# Side-chain replacements in a nanobody against an MmcQ/YjbR family protein

An aspartate on a target helix, held in hydrogen bonds by consecutive residues of a nanobody loop, was the most distinctive feature of this site. The target was an MmcQ/YjbR family DNA-binding protein from Alphaproteobacteria. All structures and binding outcomes described here were computed predictions, not measurements.

Target sequence: MPSTPEEVRRLAGSLPEVTEGAHNGHPDFRILGRIFATLWVEEERLVLRLSHAQQVEWIEAEPNLFEAVDGAWGRRGWTSLTLWEADEDRLAAALLAAWREVAPAAYDQL

Starting nanobody: QVQLQESGGGLVQAGGSLRLSCVASGRTISRDLMVWFRQAPGKERKFVAAIGTSWISYAESVKGRFTISRDNAKNTVHLQMNSLKPEDTAVYYCHSVSLRTGESYWGKGTQVTVSS

Predicted complex (target, then binder):
Amino acid sequence: MPSTPEEVRRLAGSLPEVTEGAHNGHPDFRILGRIFATLWVEEERLVLRLSHAQQVEWIEAEPNLFEAVDGAWGRRGWTSLTLWEADEDRLAAALLAAWREVAPAAYDQL
Amino acid sequence: QVQLQESGGGLVQAGGSLRLSCVASGRTISRDLMVWFRQAPGKERKFVAAIGTSWISYAESVKGRFTISRDNAKNTVHLQMNSLKPEDTAVYYCHSVSLRTGESYWGKGTQVTVSS
């Protein structure tokens, strides 16, 4: 079954220490104030912070599902996921990976 | 009411092995995201391993030493921990997330202590 923006909200909120915020009208998901994902509801896209290694691996394996964000953000590991190409299991894997990528840095804050 | 019960912790010498189990009651976890976290004293809870319906993921620090598995017939998730190190000392928590609803639950934790 294709994933939806509502499923993103539910699954992201189930991860430890996650809060939902917004920037310029788009929902974002944060661990201790650091954004690990942004949700583009109208476009049905989820933008996730991944490691460079995961970004390369996942785009090569599933190019219809993942693509790097344009420009400097993509070079920093920000990766777009097309929601209608993902089931809930794959969505959960992607959200957890992004959470893990950001979590160590978030815990270094006060 | 949903309960997750961890077991299998204890004291072990460095290089040893332990097998943790997380048994669920009150819901079927066969289609849940199941995650092991660990927490050392005074530190935040950290990811160890996860198992979805079709994928497994490990923290880099445990890759090759720990194996997560699921026994759906017994409504149980396991964490086999080999080549244990003193830095693996922590309380280990089981966490379940319904992929359908996002409902999630935590176990009470089991202590693992690795002595040198």

Residues were numbered sequentially along each chain, without an antibody numbering scheme. The aspartate was target Asp89, gripped by Thr53, Ser54 and Trp55 of the binder's CDR2. Nearby, CDR3 lay against target Ser14, Glu88 and Asp89. Each design was made from the best so far, termed the baseline, and compared with it.

## Design 1: S104D

Binder Ser104, in CDR3, only grazed target Ser14. Introduced into the baseline, S104D produced a large loss in predicted binding and was not kept. No reliable pose emerged. A charged carboxylate is costly to strip of water, and the neutral Ser14 may have offered too little in return.

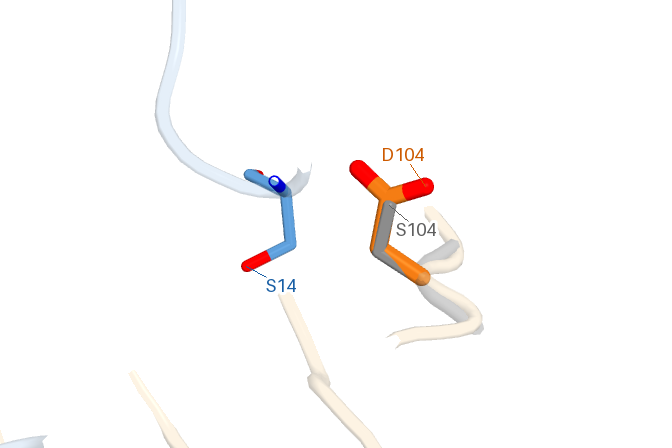
S104D beside target Ser14, laid onto the earlier pose, with the old side chain gray, the new one orange and target residues blue. Dashes in these pictures mark polar contacts in a single prediction; a bond that most other predictions lack is treated as absent in the text.

## Design 2: G52S and W55Y

In CDR2, Gly52 brushed target Asp89, while Trp55 hydrogen-bonded to that residue's side chain and backbone and rested on target Ala92, Ala93 and Leu96. The consequence of G52S with W55Y was greatly weakened binding in the prediction. The binder could not be placed with confidence. Tyrosine may have failed to match the indole's combination of broad surface and well-placed donor, or serine may have crowded the loop.

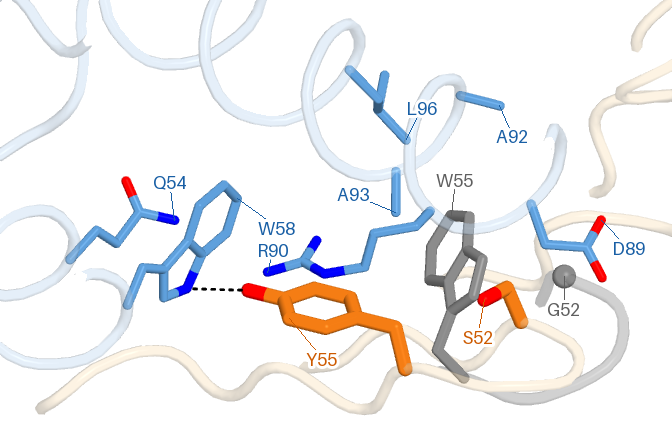
G52S and W55Y, with target residues including Asp89, Ala92, Ala93 and Leu96.

## Design 3: Y58R

Tyr58 of CDR2 hydrogen-bonded through its backbone to target Arg100. As for Y58R, the binder ended up with far worse predicted binding, and its pose was uncertain. A backbone bond does not require tyrosine, so the contacts did not explain the loss, although added positive charge near Arg100 could have contributed.

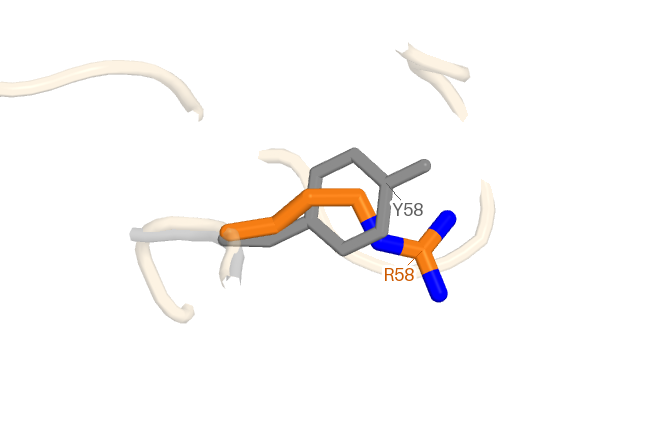
Y58R, with no target residue close enough to be drawn.

## Design 4: T53V and S54G

Binder Thr53 and Ser54 each hydrogen-bonded to target Asp89 through both backbone and side chain. Together, T53V and S54G produced a large predicted loss in binding and left no dependable pose. The pair removed both hydroxyls from around the carboxylate, and glycine may also have loosened the loop. Their effects could not be separated.

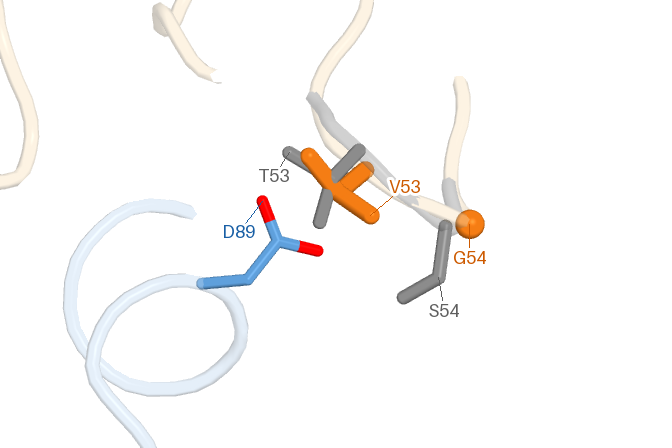
T53V and S54G beside target Asp89.

## Design 5: G102Y and S104N

In CDR3, Gly102 lightly touched target Arg10 and Ser14, and Ser104 grazed Ser14. The predicted consequence of G102Y with S104N was much weaker binding. No clear arrangement of the complex was found. Both replacements added bulk, perhaps more than fitted between this loop and the target.

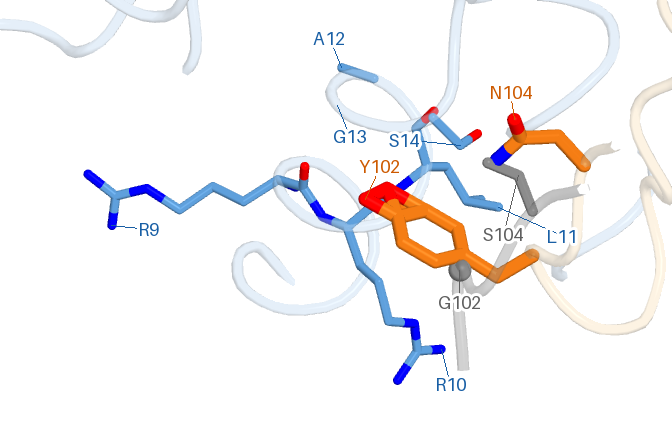
G102Y and S104N beside the target stretch from Arg9 to Ser14.

## Design 6: L33F and S57K

Leu33 of CDR1 just reached target Ala92, and Ser57 of CDR2 hydrogen-bonded to target Arg100. With L33F and S57K, the binder was predicted to bind far worse, and it had no reliable placement. Repulsion between lysine and Arg100 was a plausible cause, though the phenylalanine's part remained unknown.

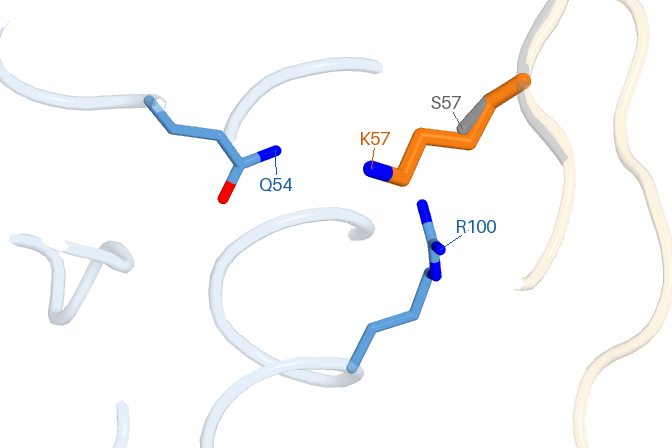
S57K laid onto the earlier pose, with target Gln54 and Arg100.

## Design 7: T53I and L99R

Binder Thr53 hydrogen-bonded to target Asp89, and Leu99 of CDR3 lay against target Glu88 and Asp89. Introducing T53I and L99R caused a steep fall in predicted binding, with no trustworthy pose. Arginine might have been expected to suit these acidic residues, but it may have fitted the space less well than leucine. The pairing left the cause open.

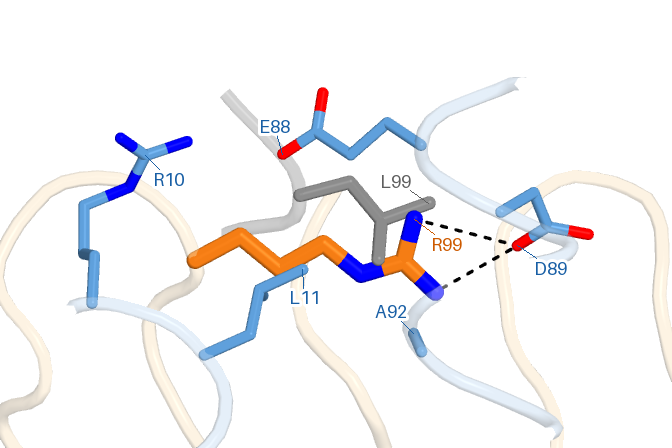
L99R with target Arg10, Leu11, Glu88, Asp89 and Ala92.

## Design 8: S54Y and T101G

Binder Ser54 hydrogen-bonded to target Asp89, whereas Thr101 of CDR3 merely skimmed target Arg10. S54Y with T101G resulted in greatly weakened binding in the model, and the pose was unresolved. Tyrosine carries its hydroxyl much farther from the backbone and probably could not reproduce serine's bond, though the glycine may also have unsettled CDR3.

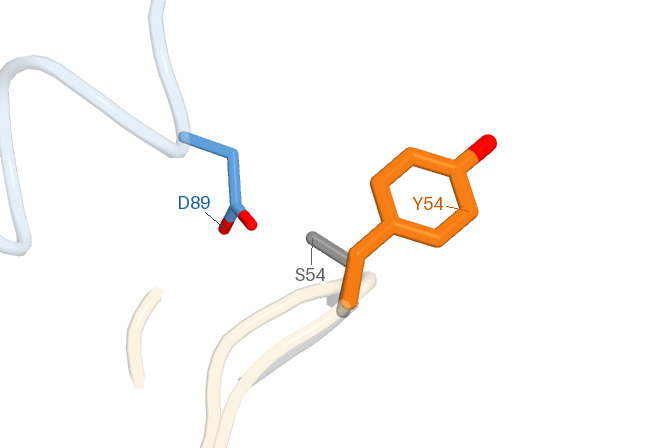
S54Y beside target Asp89.

## Design 9: S57K and L99A

Binder Ser57 hydrogen-bonded to target Arg100, and binder Leu99 covered part of target Glu88 and Asp89. Given S57K and L99A, the binder ended up far worse in predicted binding, without a settled pose. Lysine again put like charges together, while alanine removed most of the leucine's contact surface. Either could have been responsible.

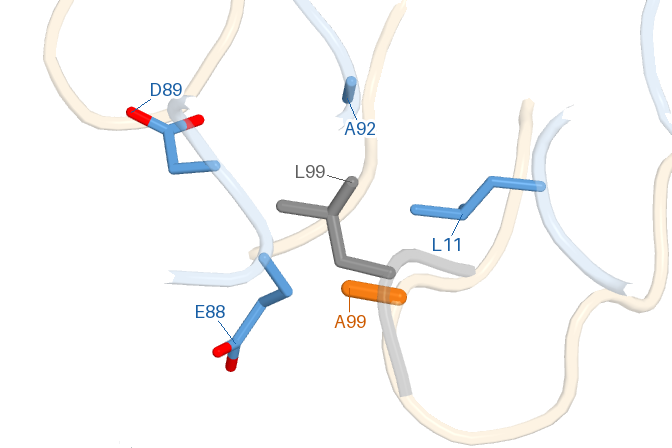
L99A laid onto the earlier pose, with target Leu11, Glu88, Asp89 and Ala92.

## Design 10: S104Y

Binder Ser104 had only marginal contact with target Ser14. Introduced alone, S104Y produced a large loss in predicted binding, and the starting nanobody remained the baseline. No convincing pose was obtained. Since a neutral ring fared as poorly as aspartate, limited room seemed a better general explanation than charge alone.

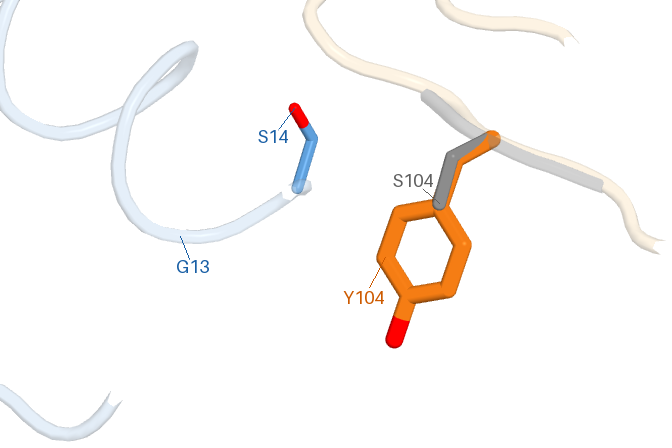
S104Y laid onto the earlier pose, with target Gly13 and Ser14.

## Design 11: T53I and R100K

Binder Thr53 hydrogen-bonded to target Asp89, and the binder's own Arg100, in CDR3, grazed target Arg10. The consequence of T53I with R100K was strengthened predicted binding, and this design became the baseline.

Ile53 kept the backbone hydrogen bond to Asp89 and now leaned against that residue, while Lys100 formed a backbone hydrogen bond to target Arg10. Neither replacement could be credited alone, but the threonine hydroxyl was evidently dispensable. In hindsight, suspicion fell more on S54G in design 4 and on L99R in design 7.

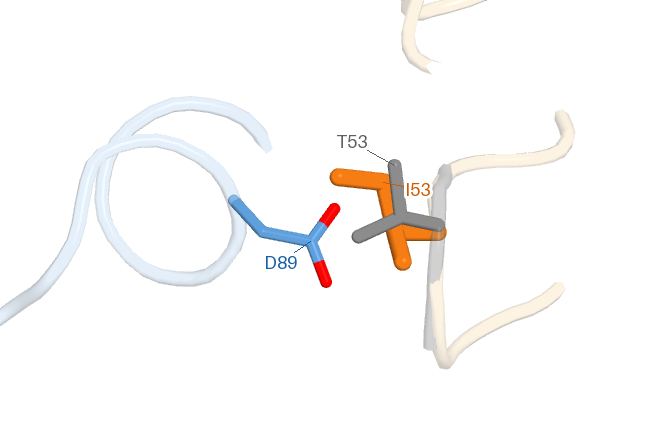
T53I beside target Asp89.

## Design 12: S104D

In the new baseline, binder Ser104 still only brushed target Ser14. With S104D, the binder was predicted to bind far worse, and the replacement was dropped. The pose was again indeterminate, suggesting that the changes at positions 53 and 100 had not eased the constraint here.

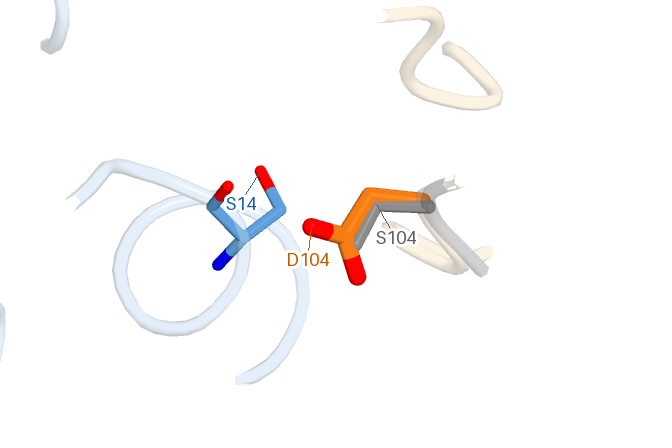
S104D laid onto the earlier pose, beside target Ser14.

## Design 13: S57D

Binder Ser57 offered a neutral hydrogen bond to target Arg100. Introduced into the baseline, S57D produced a gain in predicted binding and was carried forward.

Asp57 formed a salt bridge with Arg100. As the only replacement, it accounted for the gain, most likely by adding charge attraction to an existing polar contact. The same reasoning fitted the poor results of both designs carrying lysine here.

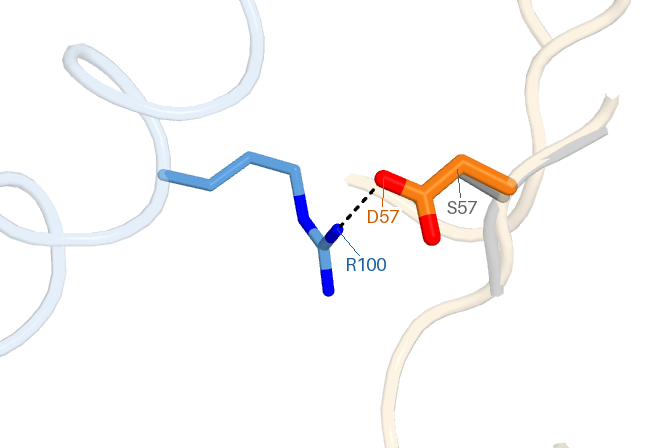
S57D beside target Arg100.

## Design 14: S104D

With Asp57 now in the baseline, binder Ser104 remained in faint contact with target Ser14. The consequence of S104D was sharply weakened predicted binding, and the baseline stood.

This time a pose was obtained, but it had shifted, and Asp104 made no steady target contact. The binder also lost the hydrogen bond from His95 to the backbone of target Ser14, the contact of Leu99 with target Glu88, and that of Trp55 with target Ala92. The binder apparently accommodated aspartate by moving, at a cost across the interface.

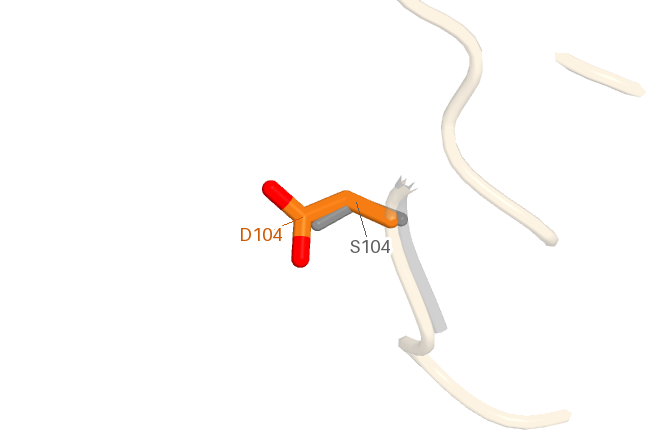
S104D, with the old binder laid onto the new pose and no target residue close enough to be drawn.

## Design 15: G52L and I53P

Binder Gly52 grazed target Asp89, and Ile53 both rested on it and hydrogen-bonded to it through the backbone. As for G52L with I53P, the binder ended up far worse in predicted binding, and neither was retained.

Leu52 reached target Ala92 and Ala93. Pro53 still touched Asp89 but, having no amide hydrogen, lost the backbone bond. Binder Trp55 lost its hydrogen bonds to Asp89 and its contact with Ala92. Leucine may have displaced the tryptophan, or proline may have reshaped the loop.

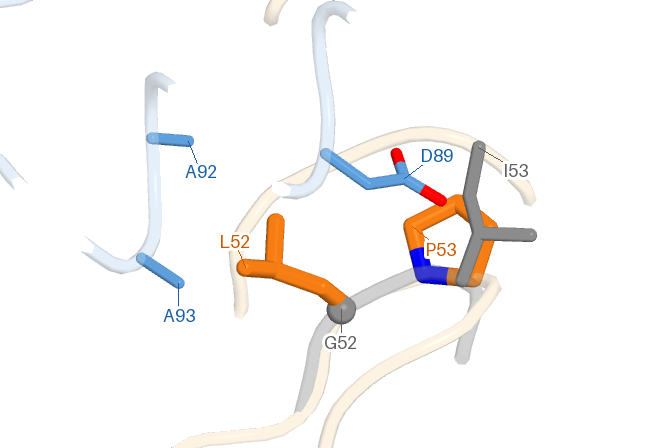
G52L and I53P with target Asp89, Ala92 and Ala93.

## Design 16: L33F and V97A

Binder Leu33 only just met target Ala92, and Val97 of CDR3 sat against target Ser14. Together, L33F and V97A produced a gain in predicted binding, giving a new baseline.

Phe33 settled against target Leu15 and Ala92, a nonpolar patch suited to an aromatic ring. Ala97 largely withdrew from Ser14, while binder Ser104 came into closer contact with it. The smaller residue may have made room for the larger, although neither was tested alone. That phenylalanine was tolerated also pointed toward S57K as the problem in design 6.

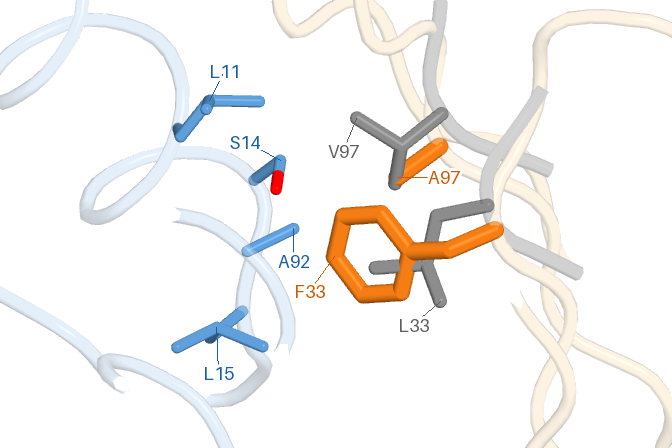
L33F and V97A with target Leu11, Ser14, Leu15 and Ala92.

## Design 17: S104D

Binder Ser104 now lay snugly against target Ser14. The predicted consequence of S104D was once more a severe weakening of binding, so serine stayed. No dependable pose was found, consistent with a close contact that left little room for a larger, charged group.

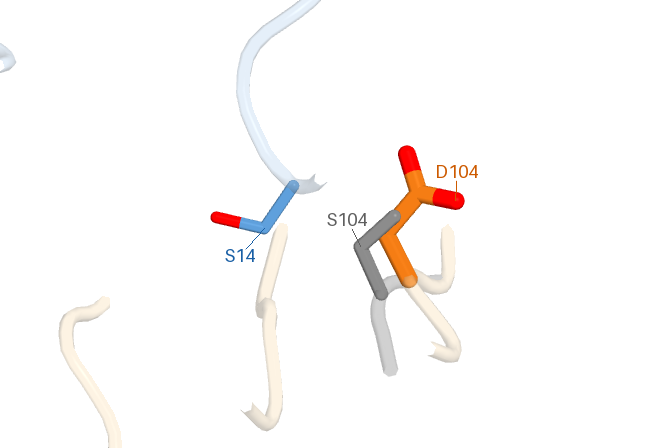
S104D on the earlier design's pose, next to target Ser14.

## Design 18: G52Q

Binder Gly52 lay at the edge of contact with target Asp89. With G52Q, the binder was predicted to bind far worse and could not be positioned reliably. This isolated replacement agreed with the paired serine and leucine results, suggesting that CDR2 needed either the space or the backbone freedom that glycine provided.

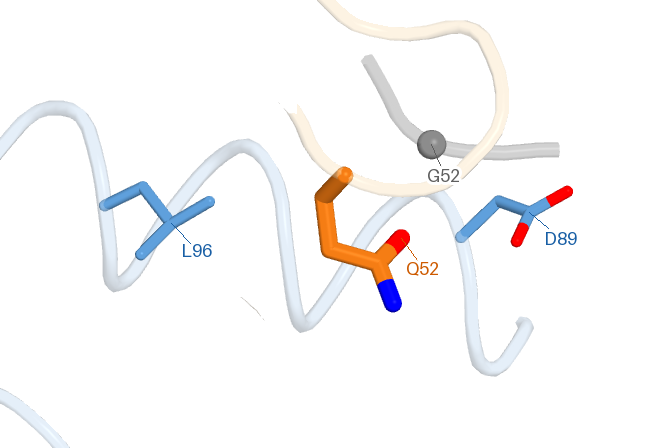
G52Q with target Asp89 and Leu96.

## Design 19: F33D and S54G

Binder Phe33 covered target Leu15 and Ala92, and Ser54 hydrogen-bonded to target Asp89. Introduced into the baseline, F33D and S54G produced a large loss in predicted binding and were discarded. The pose was uncertain. Aspartate put charge against a nonpolar patch and glycine removed a hydroxyl from beside Asp89, so both were plausible causes.

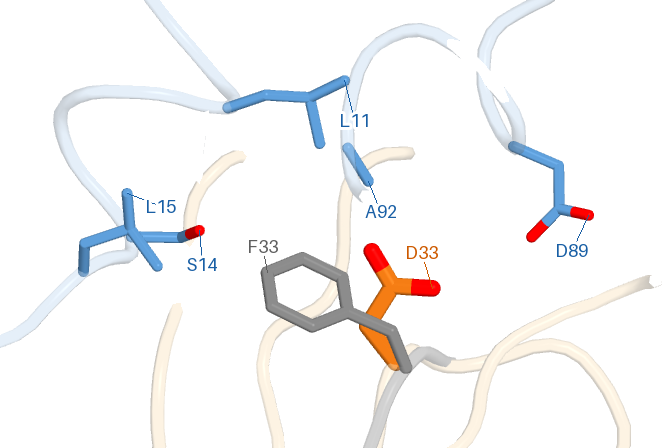
F33D laid onto the earlier pose, with target residues including Leu15, Asp89 and Ala92.

## The resulting nanobody

Design 16 was the best overall, carrying L33F, T53I, S57D, V97A and R100K. Its predicted binding was far better than that of the starting nanobody, and its interface was modelled with confidence.

Final sequence: QVQLQESGGGLVQAGGSLRLSCVASGRTISRDFMVWFRQAPGKERKFVAAIGISWIDYAESVKGRFTISRDNAKNTVHLQMNSLKPEDTAVYYCHSASLKTGESYWGKGTQVTVSS

The unchanged binder Arg31 formed a salt bridge with target Glu88 in this model. The backbone bond from Lys100 to target Arg10, seen in design 11, was no longer evident.

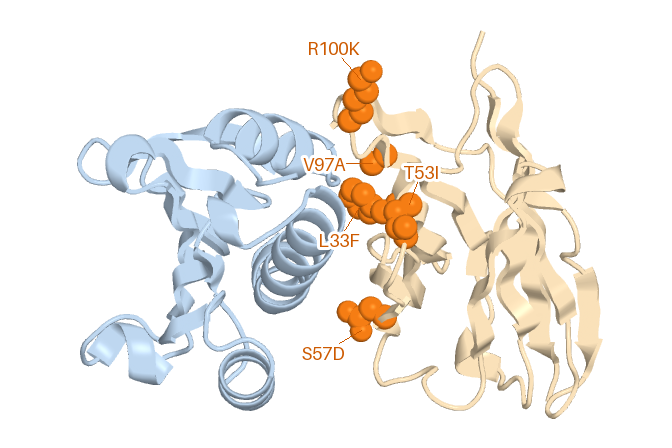
The final complex, with the target pale blue, the binder pale orange and side chains differing from the start as orange spheres.

## What the target wanted from a binder

The predictions favored a CDR2 fitted closely around target Asp89, with glycine at binder position 52, a backbone donor at 53, where isoleucine served, serine at 54 and tryptophan at 55. They favored aspartate at 57, opposite target Arg100, which was the only gain traced to a single replacement.

Phenylalanine at binder position 33, paired with alanine at 97, suited target Leu15 and Ala92. In CDR3, the models favored keeping leucine at 99 against target Glu88 and Asp89, and a small serine at 104 against target Ser14. Other support was never varied: binder His95 bonded to the Ser14 backbone, while framework Phe37, Glu44, Phe47 and Trp106 lay against target Pro16, Leu96, Trp99, Arg100 and Tyr107.

The predictions most clearly disfavored enlarging binder Gly52 or Ser104 and placing arginine at 58. Paired designs also argued against lysine at 57, proline at 53, aspartate at 33, and replacing Ser54, Trp55, Leu99 or Gly102. Light contact with this target did not reliably mean that there was room for a larger side chain.